# Reading an Interface: A Nanobody against a tRNA-Intron Lyase

## The site and the starting design

The target was tRNA-intron lyase from the microsporidian *Hepatospora eriocheir*, possibly a single domain of it. Enzymes of this family cut introns out of precursor tRNAs.

Target sequence: MIDKQNSLKLVKDWIKSNNLYYTDGIKYGMDLLLYLDDPDKVHSTYGLIIYNEQITYEYLIALQRVCASCKKVLLIVKVGENEELEFLSVKRFNNL

The binder was a nanobody, a single antibody domain that reaches its target mainly through three loops, CDR1, CDR2 and CDR3. Its residues are numbered sequentially along the chain.

Starting binder sequence: QVQLQESGGGLVQAGGSLRLSCTYSGQTSGIAFMGWFRQAPGKERETVATILTSVDNTQYADAVKGRFTISRDNAKDTVYLEMNSLKPEDTAVYYCASINSDLRSSSKRNWGQGTQVTVSS

The two are predicted to dock like this:
Amino acid sequence: MIDKQNSLKLVKDWIKSNNLYYTDGIKYGMDLLLYLDDPDKVHSTYGLIIYNEQITYEYLIALQRVCASCKKVLLIVKVGENEELEFLSVKRFNNL
Amino acid sequence: QVQLQESGGGLVQAGGSLRLSCTYSGQTSGIAFMGWFRQAPGKERETVATILTSVDNTQYADAVKGRFTISRDNAKDTVYLEMNSLKPEDTAVYYCASINSDLRSSSKRNWGQGTQVTVSS
Repeated sequence: MIDKQNSLKLVKDWIKSNNLYYTDGIKYGMDLLLYLDDPDKVHSTYGLIIYNEQITYEYLIALQRVCASCKKVLLIVKVGENEELEFLSVKRFNNL
Repeated sequence: QVQLQESGGGLVQAGGSLRLSCTYSGQTSGIAFMGWFRQAPGKERETVATILTSVDNTQYADAVKGRFTISRDNAKDTVYLEMNSLKPEDTAVYYCASINSDLRSSSKRNWGQGTQVTVSS
């Protein structure tokens, strides 16, 4: 498995190569904040976390609540063996 | 590679409605986001609406919230932008775009050719 530092680098490179933007997400307990346009013009819409096997369901629920409180969507990203991103569904955590 | 084709633009009076369509084809299994963007003369291209395809999450620019709706029809490989209560400020070339999840493809926001929307008062 790719370690977290390498995964984070690959995700950052993907964001840049798609003319998207990111900032540090540490204030929200996230790895990154993702912006679909210039951060000077828009608010971040996604809180991004790199998937690993240690993440518990309870931890994801806590992150989901943080995201909801600041009007962000939790986006879980797994970096695959072929350097392909897999976006894990967050619908199961948004049920009301 | 993803190919995108927009349609549905035109001239409409203020307060009117239009529905834009974007059909996509090719390597569509790798699409992470799709969206509508617009560029008015002399201005930078700006985000109008996006959809995160894995969970159908939608996001809108503040200027269009409540008036525009993005949607996706997987059976038709089509993304729509329903535009209601149109204003002259909405006049622009509207572009469909997709964003790939494949790390090997640098500079990979794929764009359509654009469709003109003109809103007259």

Structures and outcomes alike were computed, never measured, so whether any of these designs really binds is unknown.

The modelled site had three regions. The first was greasy: target residues L36, Y46, L75 and F87 faced CDR1, CDR2 and the nearby framework. Binder F33 lay against L36 and Y46, L52 against Y46 and L75, and N57 hydrogen-bonded to Y46. The second was a strand carrying the acids E83 and E84 beside L85. Here CDR3 ran alongside, with binder S101 and L103 making backbone-to-backbone hydrogen bonds to L85 and E83. The third was W14 with the nearby loop N18, N19 and L20, where binder I99 and R109 sat.

Each trial below applied one or more mutations to the baseline, meaning the best design so far. The old contacts come first, so there is time to guess before reading on.

## CDR3 beside W14 and E84

Trial 1 was N100G. Binder N100 sat in CDR3 and touched the target only through its backbone, which hydrogen-bonded to W14. By prediction, N100G probably made no difference to binding, and the baseline stayed as it was. G100 kept the same backbone bond. The likely reason is that the asparagine side chain had no target contact to lose.

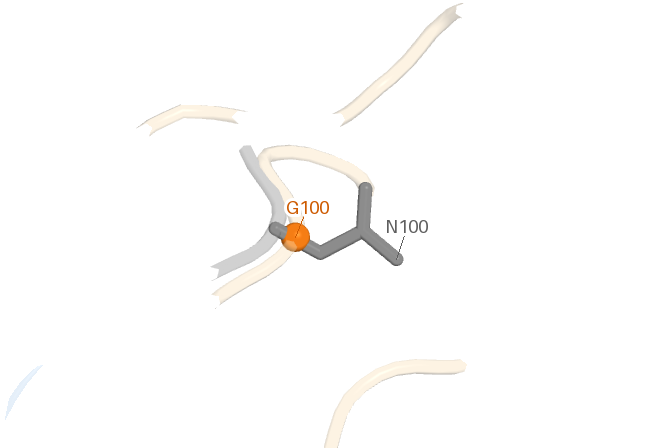
Close-up of N100G, old side chain gray and new residue orange; no target residue, which would be blue, is close enough to be drawn. In every panel, a dashed line is a polar contact in that particular model; the discussion ignores those that don't recur across predictions.

Trial 2 was D102N. Binder D102 was an acid in CDR3 with only slight contact to W14 and E84. Relative to the baseline, D102N was predicted to strengthen the association with the target, and it became the new baseline. N102 hydrogen-bonded to E84 and lay against it. Nearby, S101 gained a hydrogen bond to E84 and R104 a salt bridge with E83. A plausible reason is charge: the mutation removed a negative group from beside two target acids while keeping a polar side chain.

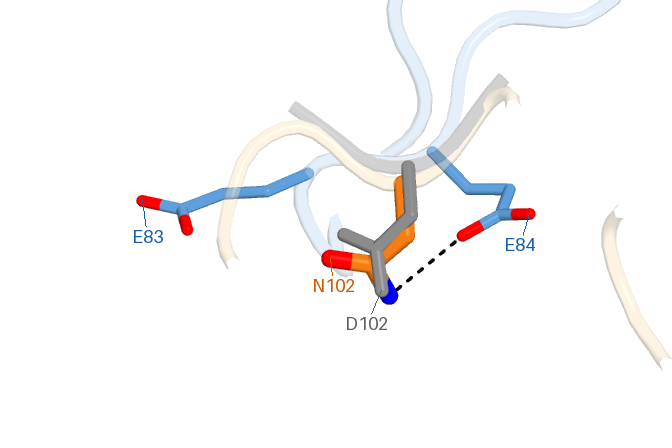
Close-up of D102N with target residues E83 and E84.

## CDR2 and the CDR3 strand contact

Trial 3 combined T50L, V55S, Q59H and N100I. In CDR2, binder T50 touched L36, V55 touched L88 and S89, and Q59 touched T45 and Y46. N100 still offered its backbone to W14. Binding to the target was what was assessed, and this variant was predicted to bind far less strongly than the baseline, which was kept. None of the four new residues could be placed reliably, so the model offered no contacts to interpret, and the four mutations cannot be separated.

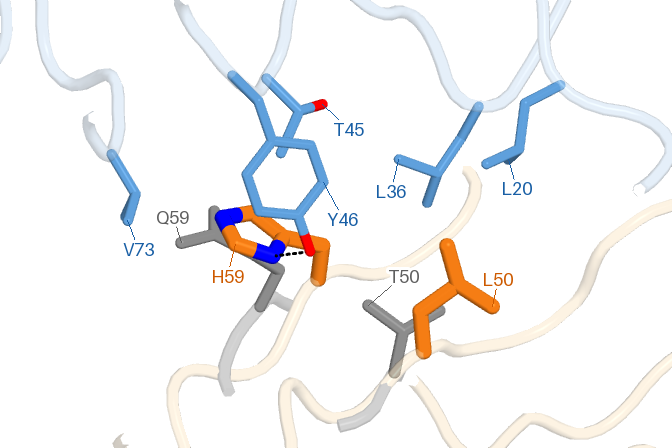
Close-up of T50L and Q59H with target residues L20, L36, T45, Y46 and V73.

Trial 4 was S101D, alone. Binder S101 hydrogen-bonded to E84, shared a backbone-to-backbone hydrogen bond with L85, and rested against L85. S101D probably impaired binding badly, according to the prediction, and the baseline stood. D101 had no dependable position in the model. The likely reason is that a negative charge was introduced next to E84, where like charges repel.

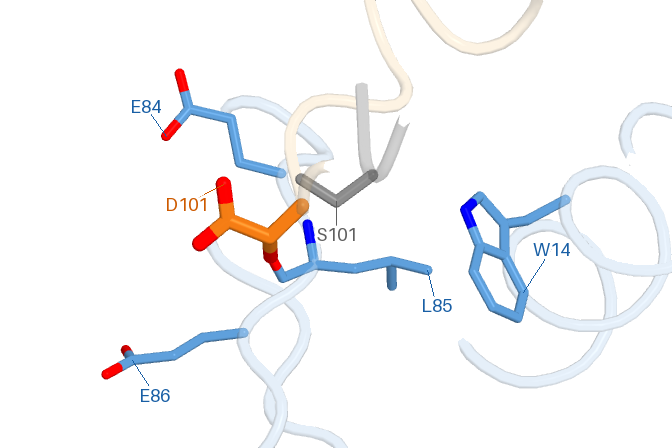
Close-up of S101D with target residues W14, E84, L85 and E86.

Trial 5 combined S54R, Q59D, S101D and S106R. Binder S54, in CDR2, used its side chain to hydrogen-bond to the backbone of F87. Q59 touched T45 and Y46, S101 had the contacts just described, and S106 had no steady contact. Relative to the baseline, the combination was predicted to weaken the association with the target greatly, so it was dropped. Again the new residues had no trustworthy placement. S101D had already been predicted to be very harmful alone, so it may account for much of this, but the trial does not show what the other three did.

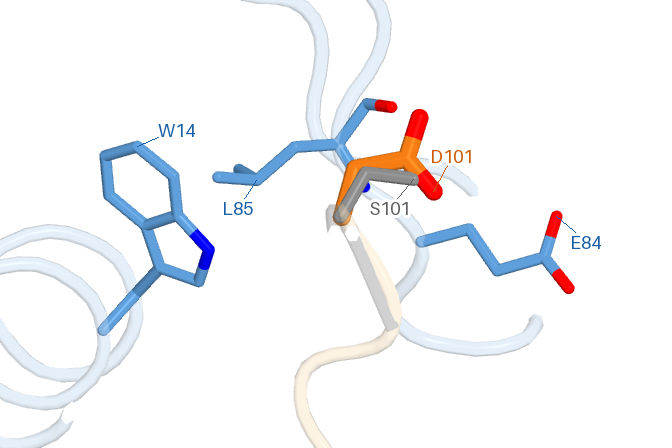
Close-up of S101D in the four-mutation variant, with target residues W14, E84 and L85.

## CDR1 and CDR2 over the greasy patch

Trial 6 was N57W. Binder N57, in CDR2, hydrogen-bonded to Y46 and touched both Y46 and V73. Binding to the target was again the question, and the variant was predicted to bind less strongly than the baseline, which was retained. W57 kept its contact with V73 but lost everything with Y46, while Q59 gained a contact with V73. Tryptophan is much bulkier than asparagine, and that size probably cost the polar link to Y46.

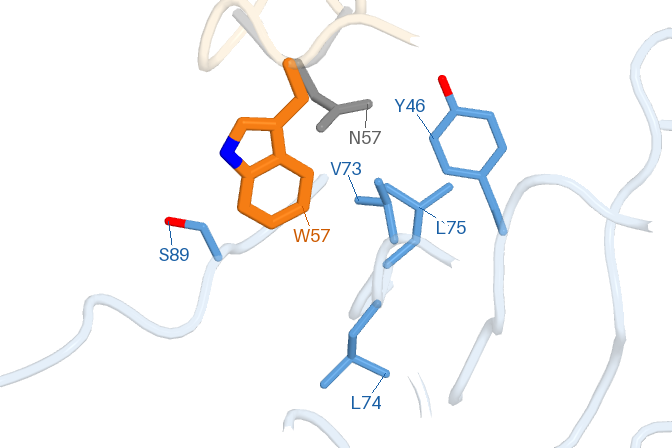
Close-up of N57W with target residues Y46, V73, L74, L75 and S89.

Trial 7 combined F33Y, N100G, R104V and S106N. Binder F33, in CDR1, touched W14, L36 and Y46. N100 bonded to W14 through its backbone, R104 formed a salt bridge with E83, and S106 had no steady contact. The set probably impaired binding severely, by prediction, and was not carried forward. The model could not settle where the new residues went. R104V necessarily gave up a positive charge beside E83, a reasonable suspect, but no trial tested it alone.

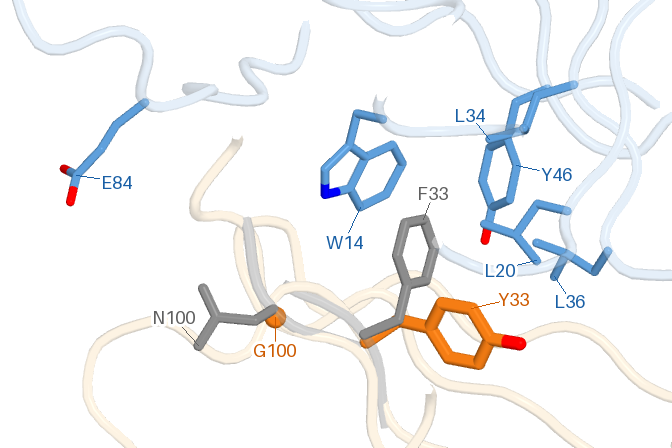
Close-up of F33Y and N100G with target residues W14, L20, L34, L36, Y46 and E84.

Trial 8 was F33V, alone. It replaced the same aromatic ring, in contact with W14, L36 and Y46, with a small greasy side chain. Relative to the baseline, F33V was predicted to leave the association with the target unaltered, and the baseline did not change. Yet V33 had no steady target contact, and R109 lost its hydrogen bond to the backbone of N19. V55 did gain a contact with L75, but the contacts do not really explain why so little changed.

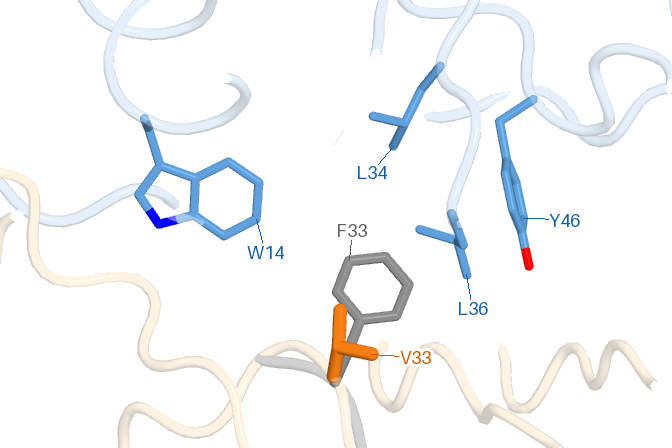
Close-up of F33V with target residues W14, L34, L36 and Y46.

Trial 9 was S54G. Binder S54's side chain hydrogen-bonded to the backbone of F87. In the assessment of binding, this variant was predicted to bind as strongly as the baseline, which stayed in place. Glycine has no side chain to make the old bond, but the backbone of G54 hydrogen-bonded to R92 instead. One polar contact may have made up for the other.

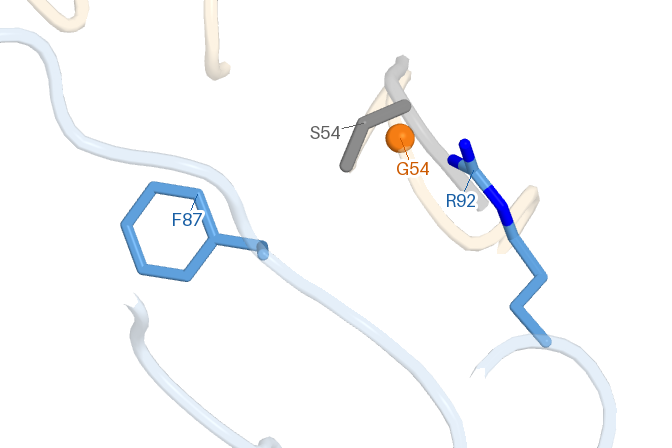
Close-up of S54G with target residues F87 and R92.

## CDR3 along the acidic strand

Trial 10 was S101R. Binder S101 hydrogen-bonded to E84 and met L85 through both backbone and side chain. S101R probably improved binding, according to the prediction, and became the new baseline. R101 formed a salt bridge with E84, stayed in contact with L85 and kept the backbone-to-backbone bond. Opposite charges attract, which probably explains the gain and contrasts neatly with S101D.

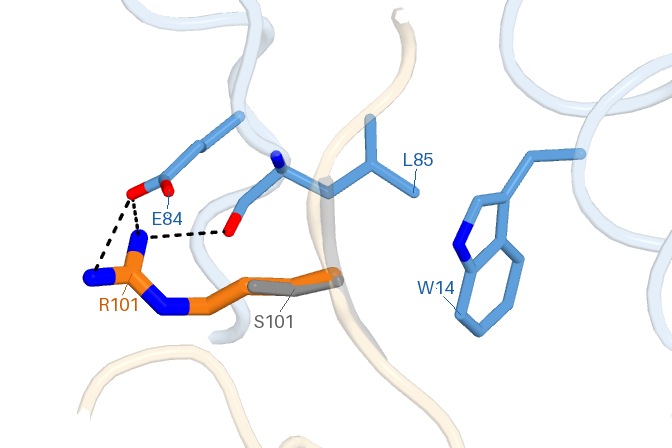
Close-up of S101R with target residues W14, E84 and L85.

Trial 11 was N100Y. Binder N100 still reached W14 through its backbone alone. Relative to the baseline, N100Y was predicted to weaken the association with the target, so the baseline was kept. Y100 preserved the backbone bond, but its neighbors shifted: N102 no longer lay against E84, and L103 lost E83 and L85 while gaining D13. The bulky ring probably disturbed the loop around it.

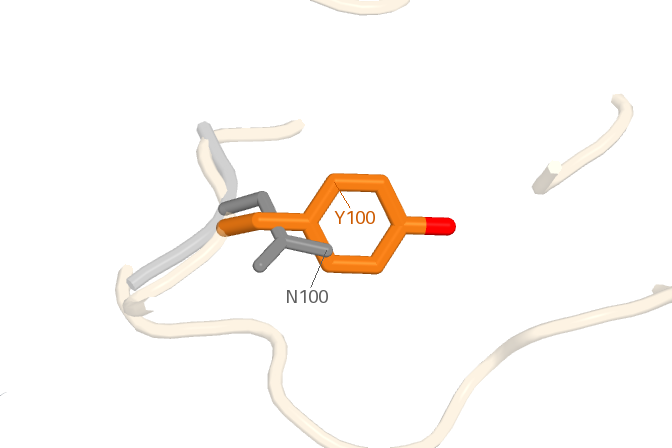
Close-up of N100Y; no target residue is close enough to be drawn.

## From L36 to the N18–N19 loop

Trial 12 was T50I. Binder T50, in CDR2, touched L36. The variant, assessed for binding to the target, was predicted to bind less strongly than the baseline and was set aside. I50 still touched L36, and A32 and T47 gained contacts with F87 and L36. However, F33 lost L36 and L52 lost Y46. The larger, greasier side chain seems to have displaced neighbors that were already well placed.

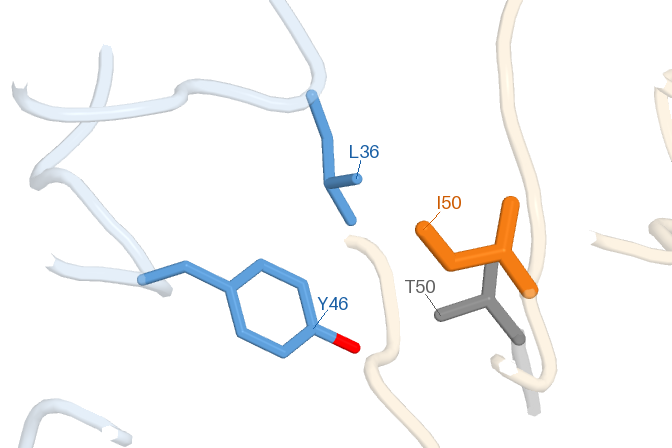
Close-up of T50I with target residues L36 and Y46.

Trial 13 was R109T. Binder R109, late in CDR3, used its long side chain to hydrogen-bond to the backbone of N18 and N19. R109T probably improved binding, by prediction, and was carried forward as the new baseline. T109 bonded to N18 through its own backbone and, with its side chain, to the backbone of N18. T47 gained D37, while F33 lost L36. A short, uncharged polar side chain probably suited this neutral loop better than a long charged one.

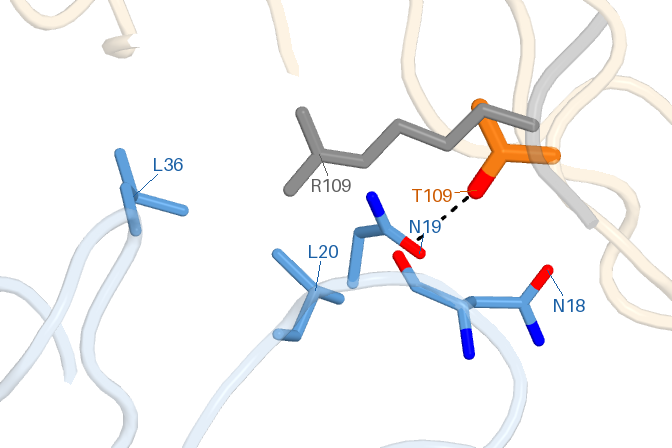
Close-up of R109T with target residues N18, N19, L20 and L36.

## Position 101 and the neighboring loops

Trial 14 was R101S, which put back the original serine. Binder R101 held the salt bridge with E84 as well as its contacts with L85. Relative to the baseline, R101S was predicted to weaken the association with the target, and the arginine stayed. S101 returned to a hydrogen bond with E84 and its old contacts with L85. The loss of the charge pair is the likely cause, mirroring trial 10.

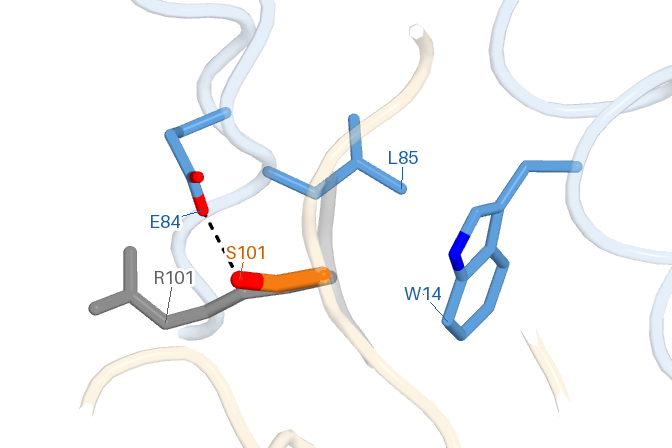
Close-up of R101S with target residues W14, E84 and L85.

Trial 15 combined F33G, V55D, N100F and S107R. Binder F33 touched W14 and Y46, V55 touched L88 and S89, N100 bonded to W14 through its backbone, and S107 had no steady contact. On binding to the target, this variant was predicted to be far weaker than the baseline, which remained. No new residue had a reliable position, so the damage cannot be assigned to any one of them.

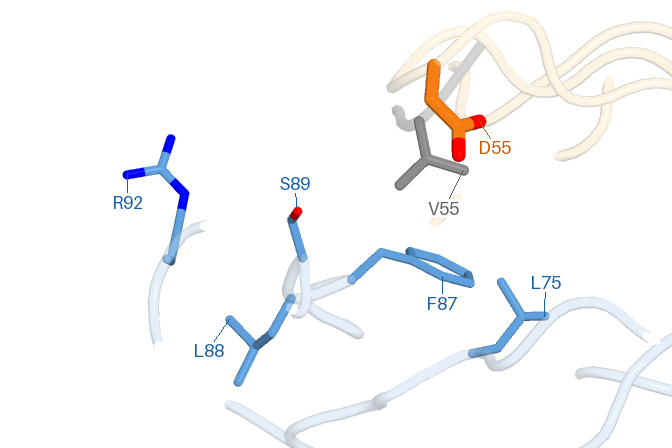
Close-up of V55D with target residues L75, F87, L88, S89 and R92.

Trial 16 combined G30R, M34L, N100G and R101S. Binder G30 and M34, both in CDR1, had no steady target contact. N100 offered its backbone to W14, and R101 held its salt bridge with E84. Together the four probably improved binding, according to the prediction, and they formed the new baseline. R30 made a salt bridge with E84, while S101 kept hydrogen bonds to E84 and L85. G100 retained the bond to W14, and L34 still touched nothing. A32 gained W14, F33 gained L20 and L36, and V55 lost S89. R30 may have replaced the charge that R101 had supplied, but the credit belongs to the set.

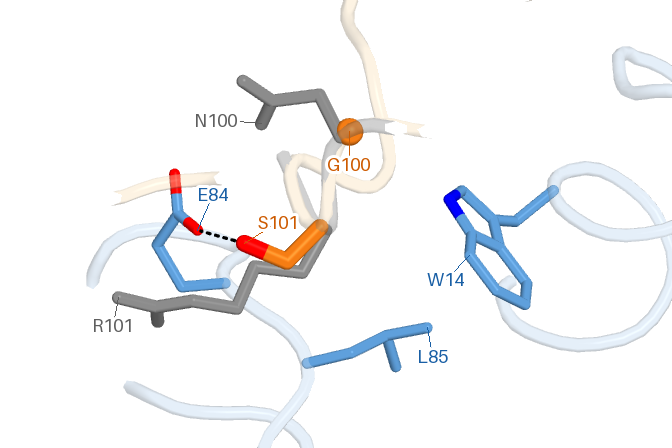
Close-up of N100G and R101S with target residues W14, E84 and L85.

## D56 and I99

Trial 17 was D56N. Binder D56, in CDR2, had no steady contact with the target. Relative to the baseline, D56N was predicted not to alter the association with the target, so nothing was carried forward. N56 made no steady contact either, which fits the absence of any change.

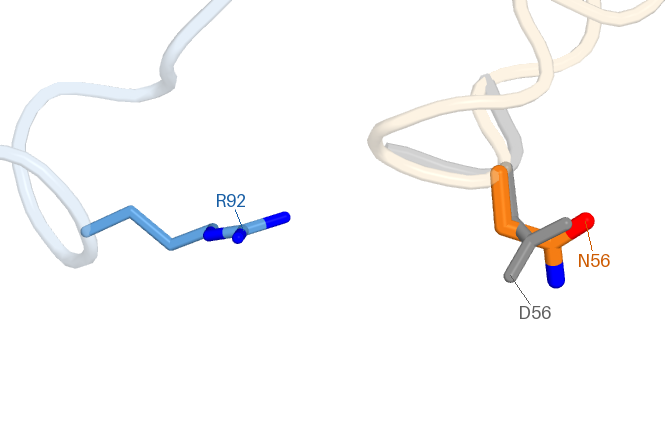
Close-up of D56N with target residue R92.

Trial 18 was I99T. Binder I99, early in CDR3, nestled among W14, N18 and L20. When its binding to the target was assessed, the variant was predicted to bind less strongly than the baseline, which was kept. T99 held on to W14 and N18 but lost L20. T109 also lost its hydrogen bond to the backbone of N19, and W111 its contact with N19. Threonine is smaller and more polar than isoleucine, so it probably filled this greasy spot less well.

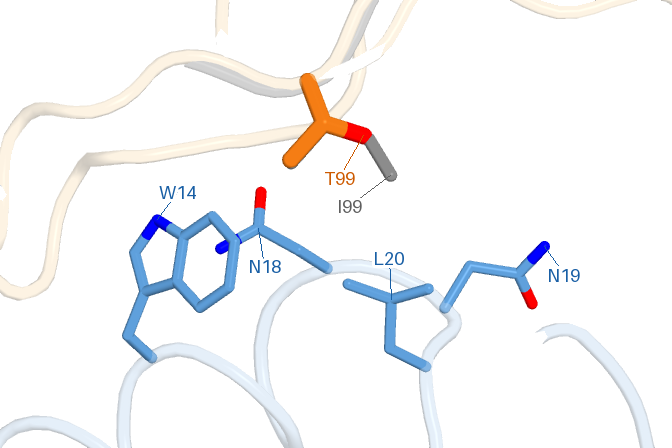
Close-up of I99T with target residues W14, N18, N19 and L20.

The best design overall was therefore the one from trial 16. It carried G30R, M34L, N100G, D102N and R109T relative to the start, and was predicted to bind far more strongly.

Final binder sequence: QVQLQESGGGLVQAGGSLRLSCTYSGQTSRIAFLGWFRQAPGKERETVATILTSVDNTQYADAVKGRFTISRDNAKDTVYLEMNSLKPEDTAVYYCASIGSNLRSSSKTNWGQGTQVTVSS

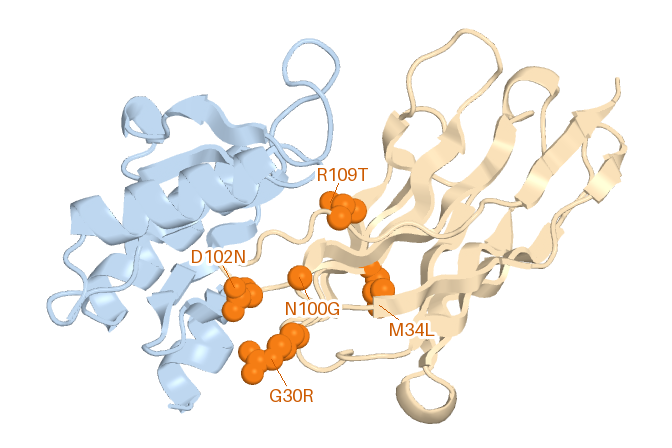
The whole final complex, target pale blue and binder pale orange, with the side chains that differ from the start as orange spheres.

## What this target wants from a binder

The predictions favored a binder that answered the acids E83 and E84 with positive or neutral polar groups. N102 outdid aspartate, and R101 outdid serine while position 30 was glycine. With R30 present, S101 belonged to the best design, though that change came as part of a set. Aspartate at 101 was the clearest thing to avoid. R104, paired with E83, looked worth keeping, although its loss was tested only in company.

Around W14 and the N18–N19 loop, the predictions favored greasy I99 over threonine and short, polar T109 over arginine. At position 100 the useful contact came from the backbone: glycine was tolerated, while tyrosine was harmful. Isoleucine and phenylalanine there appeared only in combinations that failed.

Over the greasy patch, the predictions favored modest side chains that left their neighbors in place: T50 rather than isoleucine, and N57, with its link to Y46, rather than tryptophan. F33 touched much of the patch, yet valine did as well in the one trial that isolated the position, so its aromatic ring was not shown to be essential. S54 also tolerated glycine. Changes at V55 and Q59 were tried only within failing sets, so caution there is sensible but unproven.